Student: The target is a DUF503 domain-containing protein from unclassified Acidobacteriota: MIVIALLTLDIHIPHAHSLKDKRMIVRSLKDRLRAKFNVSVSEVDHQELWQRAQVSVVTVGSDESFLQKVLEEAADEAERIAPECMIQTNIEIV

The starting design is a 90-residue minibinder: MSRSSLTREEREEILAELLREARQEIADLLERYRSRFSGEQQARLRSIAERASESVRLANLFLALFVQIDRAGSPDEMVDALDDLITAMQ

Backbone model:
């Protein structure tokens, strides 16, 4: 029995001045989250916008409470990685 | 200073390219992991992947969960999890 936990990061990047700038910021965020947590990370929406990204963080396991805590820590880390971005977070068990 | 970075046509082209790439990645993963699944499980996966391939968002969610396959308890549990994720997010 596997549980799917999903963190959605809705990110506003006011300092991005090109699609290339946004992609570098989002890539760094994804790489650093993957390095610290046992999660999969993907940009799932707004790929064409300079100052917006929606990033999904997915993890699986058997313990819902543990996965929730992992994603809460991942959300906190995302804010530390990108302190000049405005990030809205949502965690859900699927 | 929030401005659109791209024309409508440029945005559509980027999204179409991203969808083609995601569809190819899904196809490659299903082929790479083919032997991990029974014929029935492979048929279920193709059906789920077809639904996921309707948008960049769903395709990328499919891929994100699939790469967790070694943490799944069994092939059936992974197939069920993918079905649940795509159904919930459609």
């Amino acid at each position: 029995m596997i549980v799917i936990a999903l963190l959605t990061l809705d990110i506003h990047i006011p300092h991005a001045h090109s699609l290339k700038d946004k992609r570098m910021i989002v890539r760094s965020l994804k790489d650093r989250l993957r390095a610290k947590f046992n999660v999969s990370v993907s940009e799932v929406d707004h790929q064409e916008l300079w100052q917006r990204a929606q990033v999904s963080v997915v993890t699986v396991g058997s313990d819902e409470s543990f996965l929730q805590k992992v994603l809460e820590e991942a959300a906190d880390e995302a804010e530390r990685i990108a302190p000049e971005c405005m990030i809205q977070t949502n965690i859900e068990i699927v | 200073m929030s401005r659109s970075s791209l024309t409508r046509e440029e945005r559509e082209e980027i999204l179409a390219e991203l969808l083609r790439e995601a569809r190819q990645e899904i196809a490659d993963l299903l082929e790479r992991y083919r032997s991990r699944f029974s014929g029935e499980q492979q048929a279920r996966l193709r059906s789920i992947a077809e639904r996921a391939s309707e948008s960049v968002r769903l395709a990328n969610l499919f891929l994100a969960l699939f790469v967790q396959i070694d943490r799944a308890g069994s092939p059936d549990e992974m197939v069920d999890a993918l079905d649940d994720l795509i159904t919930a997010m459609q």

Where do they meet?

Tutor: Binder helices 3 and 4 lie across the target's strands, against nonpolar I4, V44, V58 and V60 and polar S40. Binder helix 1 meets a target loop at Q47 and E48. Every structure and binding outcome here is predicted from a modeled interface rather than measured.

Student: Binder D84, in helix 4, only grazes target V94. Would D84->R disrupt binding?

Tutor: No, it is predicted to enhance binding. R84 rests against target M1 and hydrogen-bonds to the backbone of I2 and V94. A short, acidic side chain probably suits this largely nonpolar patch poorly. This mutant becomes the reference, the best design so far, on which changes are made.

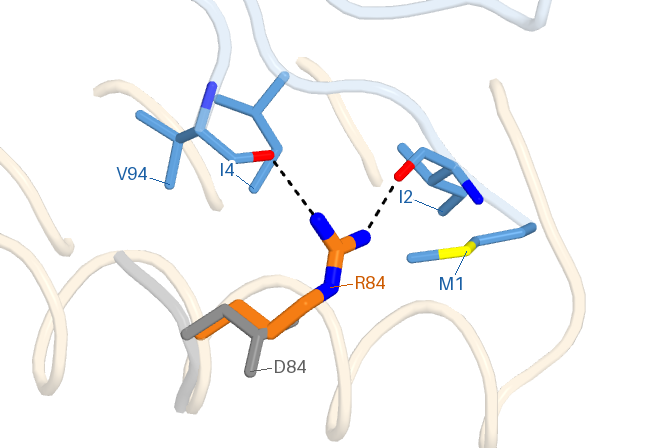
D84->R beside target M1, I2, I4 and V94, with the old side chain gray, the new one orange and target residues blue. Each close-up shows one of several predicted models, with close polar atoms joined by dashes; a bond that most other predictions lack is treated as absent in the text.

Student: Binder R3, in the opening loop, has no lasting contact. Does R3->D lose or gain affinity?

Tutor: It gains predicted affinity and is kept. D3 lies against target L49 and W50 and hydrogen-bonds to the W50 backbone. Removing arginine may matter more than these particular contacts.

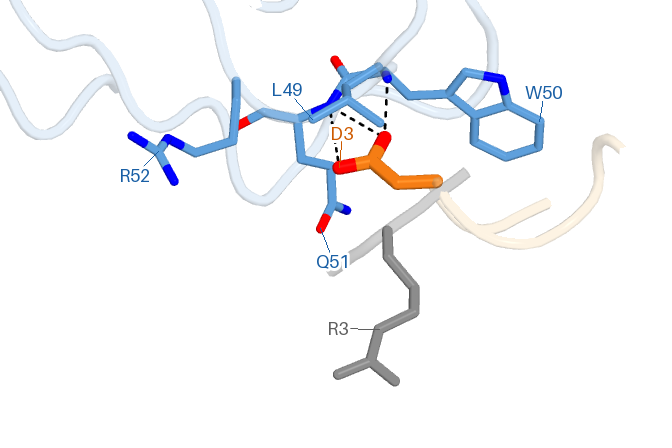
R3->D beside target L49, W50, Q51 and R52.

Student: With those contacts in place, would D3->E be a gain or a loss?

Tutor: Neither, by prediction, so D3 stays. The longer glutamate only brushes target W50, Q51 and R52, suggesting that aspartate's closer fit adds little.

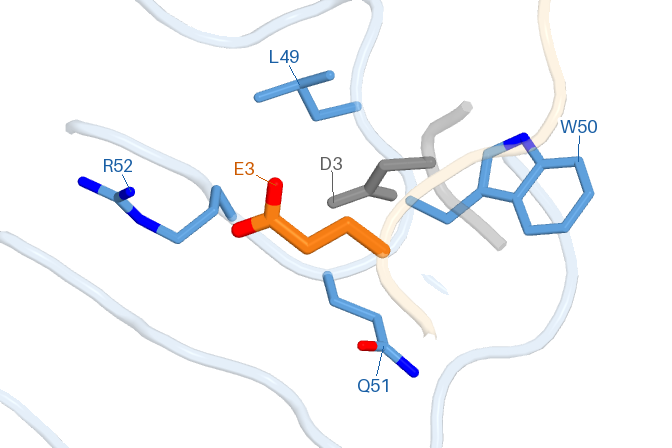
D3->E beside target L49, W50, Q51 and R52.

Student: Binder L18 in helix 1 touches target Q47, while R57 in helix 3 touches target V44 and hydrogen-bonds to Q54. How does L18->A with R57->K rank against the reference?

Tutor: The mutant is predicted to be stronger, and both changes carry forward. Those contacts persist, K57 adds a backbone-to-backbone hydrogen bond with target V44, and binder I14 and A64 gain contacts with target L19 and V58, respectively. Smaller side chains may let the helices settle better, but neither change can take sole credit.

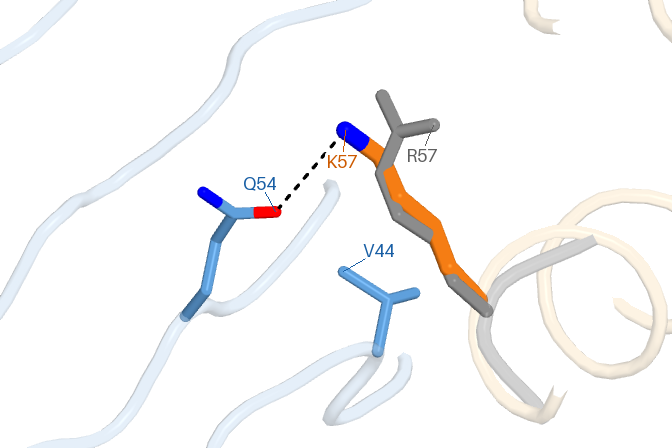
R57->K beside target V44 and Q54.

Student: Binder K57 now holds target V44 and Q54. Would K57->M disrupt binding?

Tutor: Yes, modeled binding weakens, so K57 stays. Methionine keeps both interactions with target V44 but has no amino group to bond with Q54, which likely explains the loss.

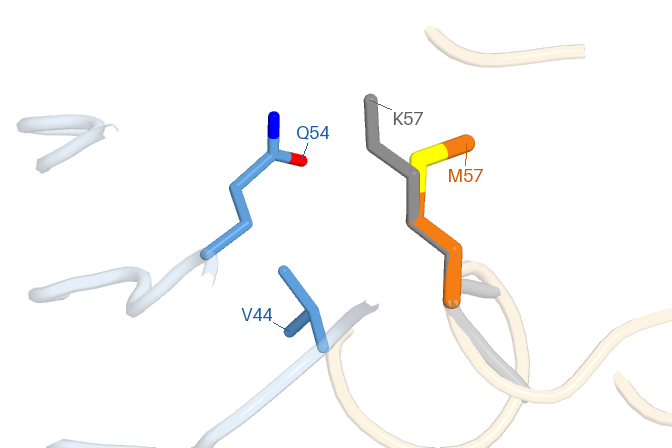
K57->M beside target V44 and Q54.

Student: Binder M1 has no stable partner, and D3 contacts target L49 and W50. Does M1->N with D3->I lose or gain affinity?

Tutor: Neither is predicted, and the reference stands. N1 skims target Q51, while I3 makes no regular contact. The aspartate's interactions again look dispensable.

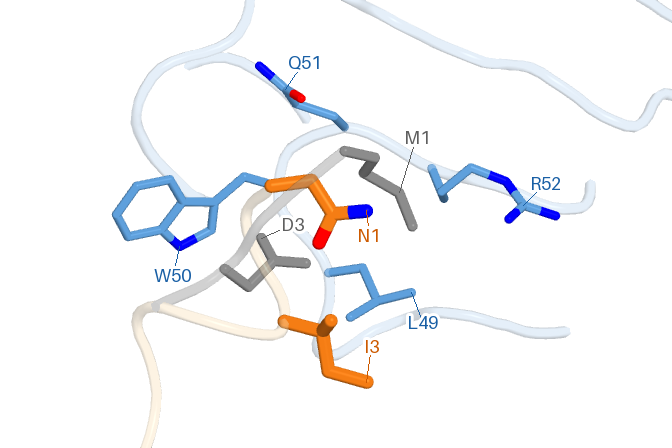
D3->I and M1->N with target L49, W50, Q51 and R52.

Student: Binder M1 is still free, and A72 in helix 3 just reaches target I2. Would M1->H with A72->R be a gain or a loss?

Tutor: Neither one in the model, so the pair is dropped. H1 grazes target W50 and Q51, and R72 hydrogen-bonds to the target's V60 backbone. Such contacts may do little more than replace water.

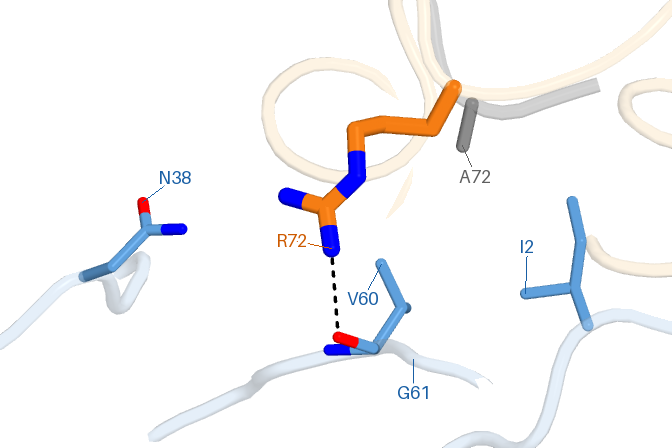
A72->R beside target I2, N38, V60 and G61.

Student: Binder M78 in helix 4 lightly touches target I2. Which binds more strongly, M78->F or the reference?

Tutor: Their predicted binding is equivalent, and M78 stays. Phenylalanine finds no consistent partner, so its ring seems to offer the interface nothing.

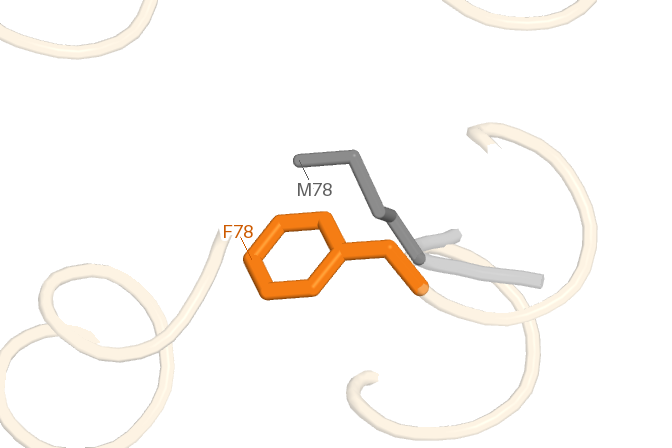
M78->F, with no target residue close enough to draw.

Student: Binder I14 in helix 1 sits against target L19 and E48, while binder R84 meets target M1 and the I2 backbone. Would I14->Y with R84->Y disrupt binding?

Tutor: Yes, predicted binding falls sharply, and both are discarded. Y14 keeps target E48 but loses L19. Y84 trades arginine's contacts for packing against target V94. Either ring could fit poorly, and this mutant cannot separate them.

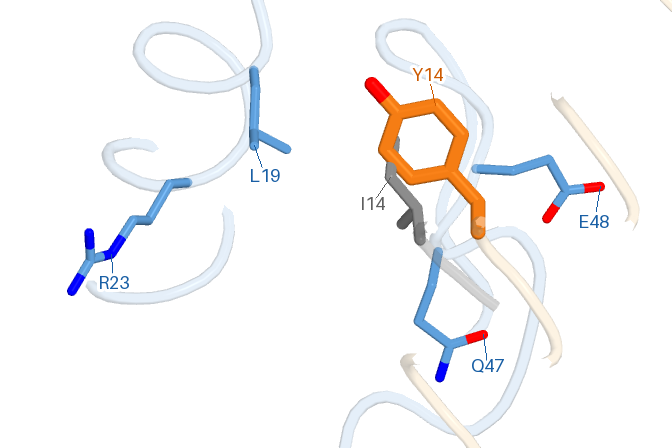
I14->Y beside target L19, R23, Q47 and E48.

Student: Binder L6, in the opening loop, brushes target L19, E48 and W50. Does L6->R lose or gain affinity?

Tutor: Computed affinity is about the same, so L6 stays. R6 makes no lasting contact, even with the acidic target E48, and binder A81 loses target I2. The leucine's light contacts probably contribute little.

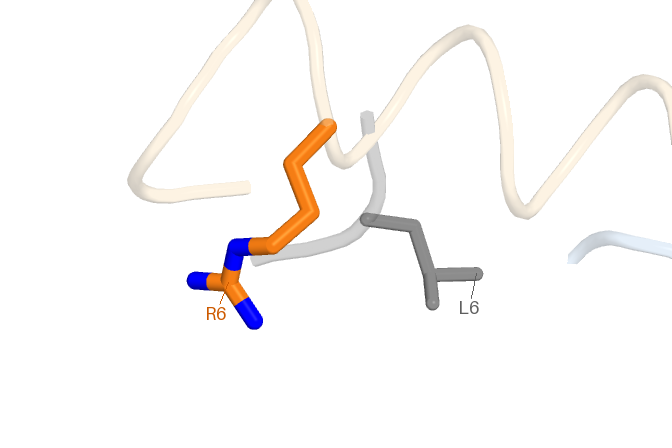
L6->R, with the old binder laid onto the new pose and no target residue close enough to draw.

Student: Binder V67 in helix 3 grazes target S40, and E77 in helix 4 leans on target I2. Would V67->G with E77->M be a gain or a loss?

Tutor: A predicted gain, and this becomes the reference. Both positions keep their partners. Binder N60 gains a hydrogen bond to target S42, and binder Q68 gains one to the target's V60 backbone while losing its packing against S40. Methionine may suit a nonpolar neighbor better, or glycine may let helix 3 adjust; their effects are not isolated.

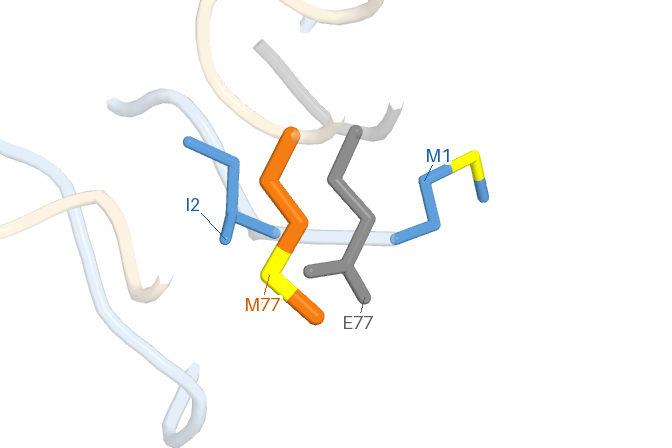
E77->M beside target M1 and I2.

Student: Binder I14 touches target L19 and E48. Binder A64, in helix 3, touches target V58 and bonds through its backbone to S40. How does I14->E with A64->K rank?

Tutor: The reference is predicted to bind far more strongly and stays. E14 keeps its contacts and adds a salt bridge to target R23, while K64 leaves target V58 for S40, V41 and S42. Binder R71 gains hydrogen bonds, but N60 and Q68 lose their newly acquired ones. Lysine may crowd helix 3 against the sheet, and a charge beside target L19 may also be costly.

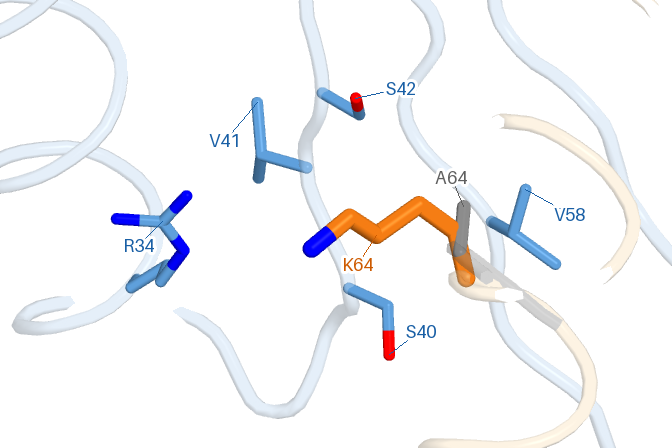
A64->K beside target R34, S40, V41, S42 and V58.

Student: Binder S53, in helix 2, has no regular target contact. Would S53->A disrupt binding?

Tutor: No, modeled binding looks undisturbed, and S53 stays. Alanine finds no partner either, so this position probably lies outside the interface.

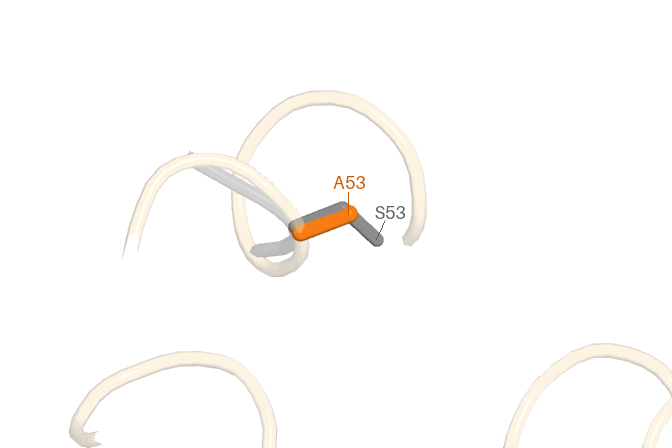
S53->A, with no target residue close enough to draw.

Student: Binder D3 now touches target Q51. Binder R84 contacts target M1 and I4 and bonds to the I2 and V94 backbone. Does D3->K with R84->V lose or gain affinity?

Tutor: Neither gain nor loss is predicted, so the reference holds. K3 skims target W50, which binder S5 no longer contacts, and V84 keeps only target I4. Unless the changes offset each other, arginine's hydrogen bonds are optional, and shedding the original D84 may be what counts.

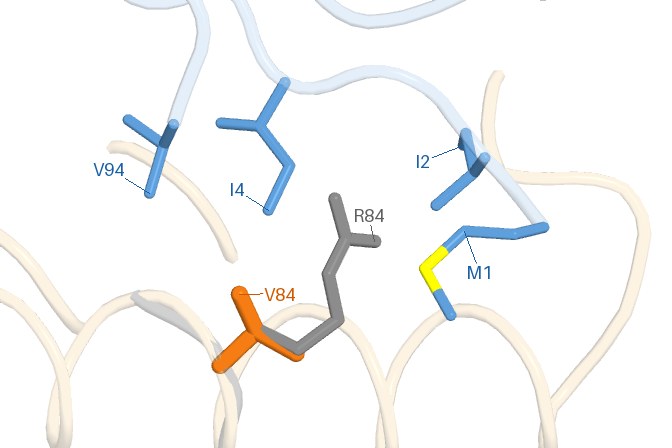
R84->V beside target M1, I2, I4 and V94.

Student: Binder R71, in helix 3, rests on target N38 and bonds to the V60 backbone. Would R71->Y be a gain or a loss?

Tutor: Neither, as computed, and R71 stays. Tyrosine keeps the contact with target N38 without the hydrogen bond, suggesting that bond is worth little.

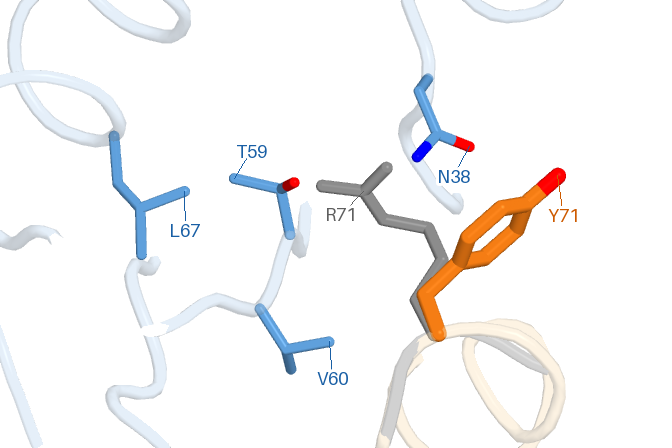
R71->Y beside target N38, T59, V60 and L67.

Student: Binder I14 meets target L19 and E48, and A81 in helix 4 meets target I2 and I4. Rank I14->Y with A81->V against the reference.

Tutor: The reference is far stronger by prediction and is retained. Both positions keep their partners, and Y14 adds target Q47 and a hydrogen bond to R23. Binder Q68 and R71 gain contacts too, but binder A18, N60 and A64 lose target Q47, S42 and V58, respectively. Added bulk may shift how the binder sits.

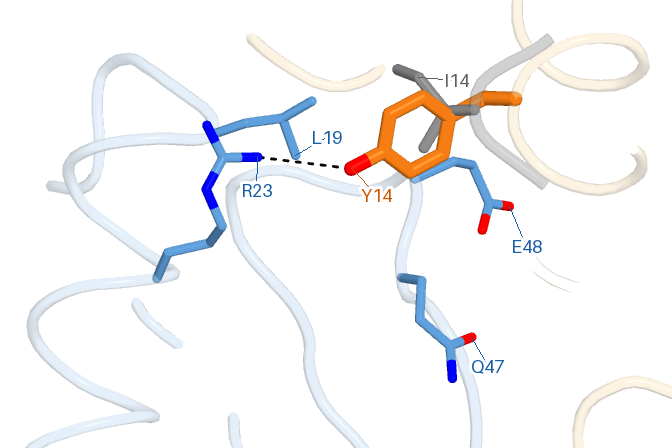
I14->Y beside target L19, R23, Q47 and E48.

Student: Would A81->I alone, at that same contact with target I2 and I4, disrupt binding?

Tutor: No, predicted binding is about level, and A81 stays. I81 keeps both partners. Binder D3 gains target L49, while binder N60 and R84 lose target S42 and M1, respectively. Since a branched residue larger than valine is tolerated, I14->Y is the likelier cause of the previous loss.

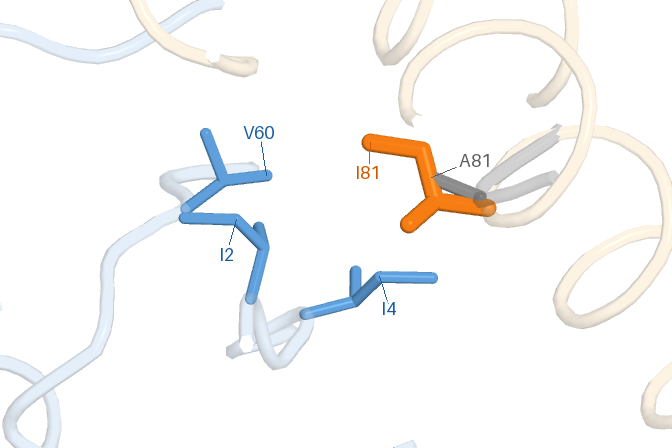
A81->I beside target I2, I4 and V60.

Student: Which design is best overall?

Tutor: The one carrying R3->D, L18->A, R57->K, V67->G, E77->M and D84->R. Its interface is modeled with confidence, and it is predicted to bind far better than the start: MSDSSLTREEREEILAEALREARQEIADLLERYRSRFSGEQQARLRSIAERASESVKLANLFLALFGQIDRAGSPDMMVDALDRLITAMQ

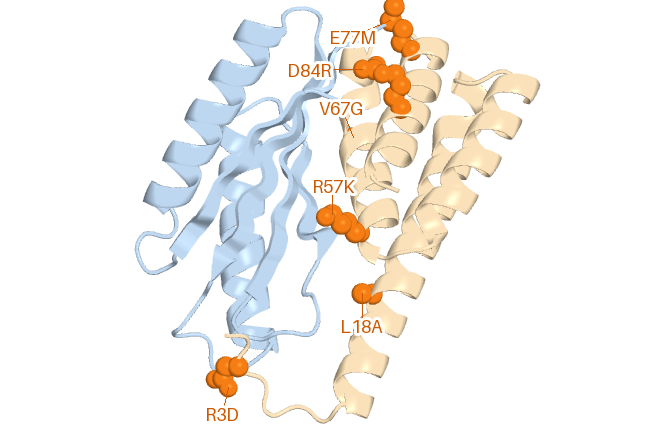
The final complex, with the target pale blue, the binder pale orange and side chains that differ from the start as orange spheres.

Student: What does this target want from a binder?

Tutor: The predictions favor helix 3 lying close along the sheet, with nonpolar binder L61, A64 and L65 covering target V44, V58 and I4. Around them, binder K57, N60 and Q68 supply hydrogen bonds to target Q54, S42 and S40. In helix 4, they favor nonpolar residues facing target I2 and I4, and arginine over aspartate at binder position 84, where valine also seems tolerated. Binder position 3 accepts several residues, though arginine fares worse than aspartate.

They also favor keeping isoleucine at binder position 14, against target L19 and E48. Every large loss involves replacing it, although always alongside another change. Avoid methionine at binder position 57, and be wary of tyrosine or glutamate at 14, lysine at 64 and possibly tyrosine at 84. An added hydrogen bond or salt bridge need not improve predicted binding when the surrounding fit suffers.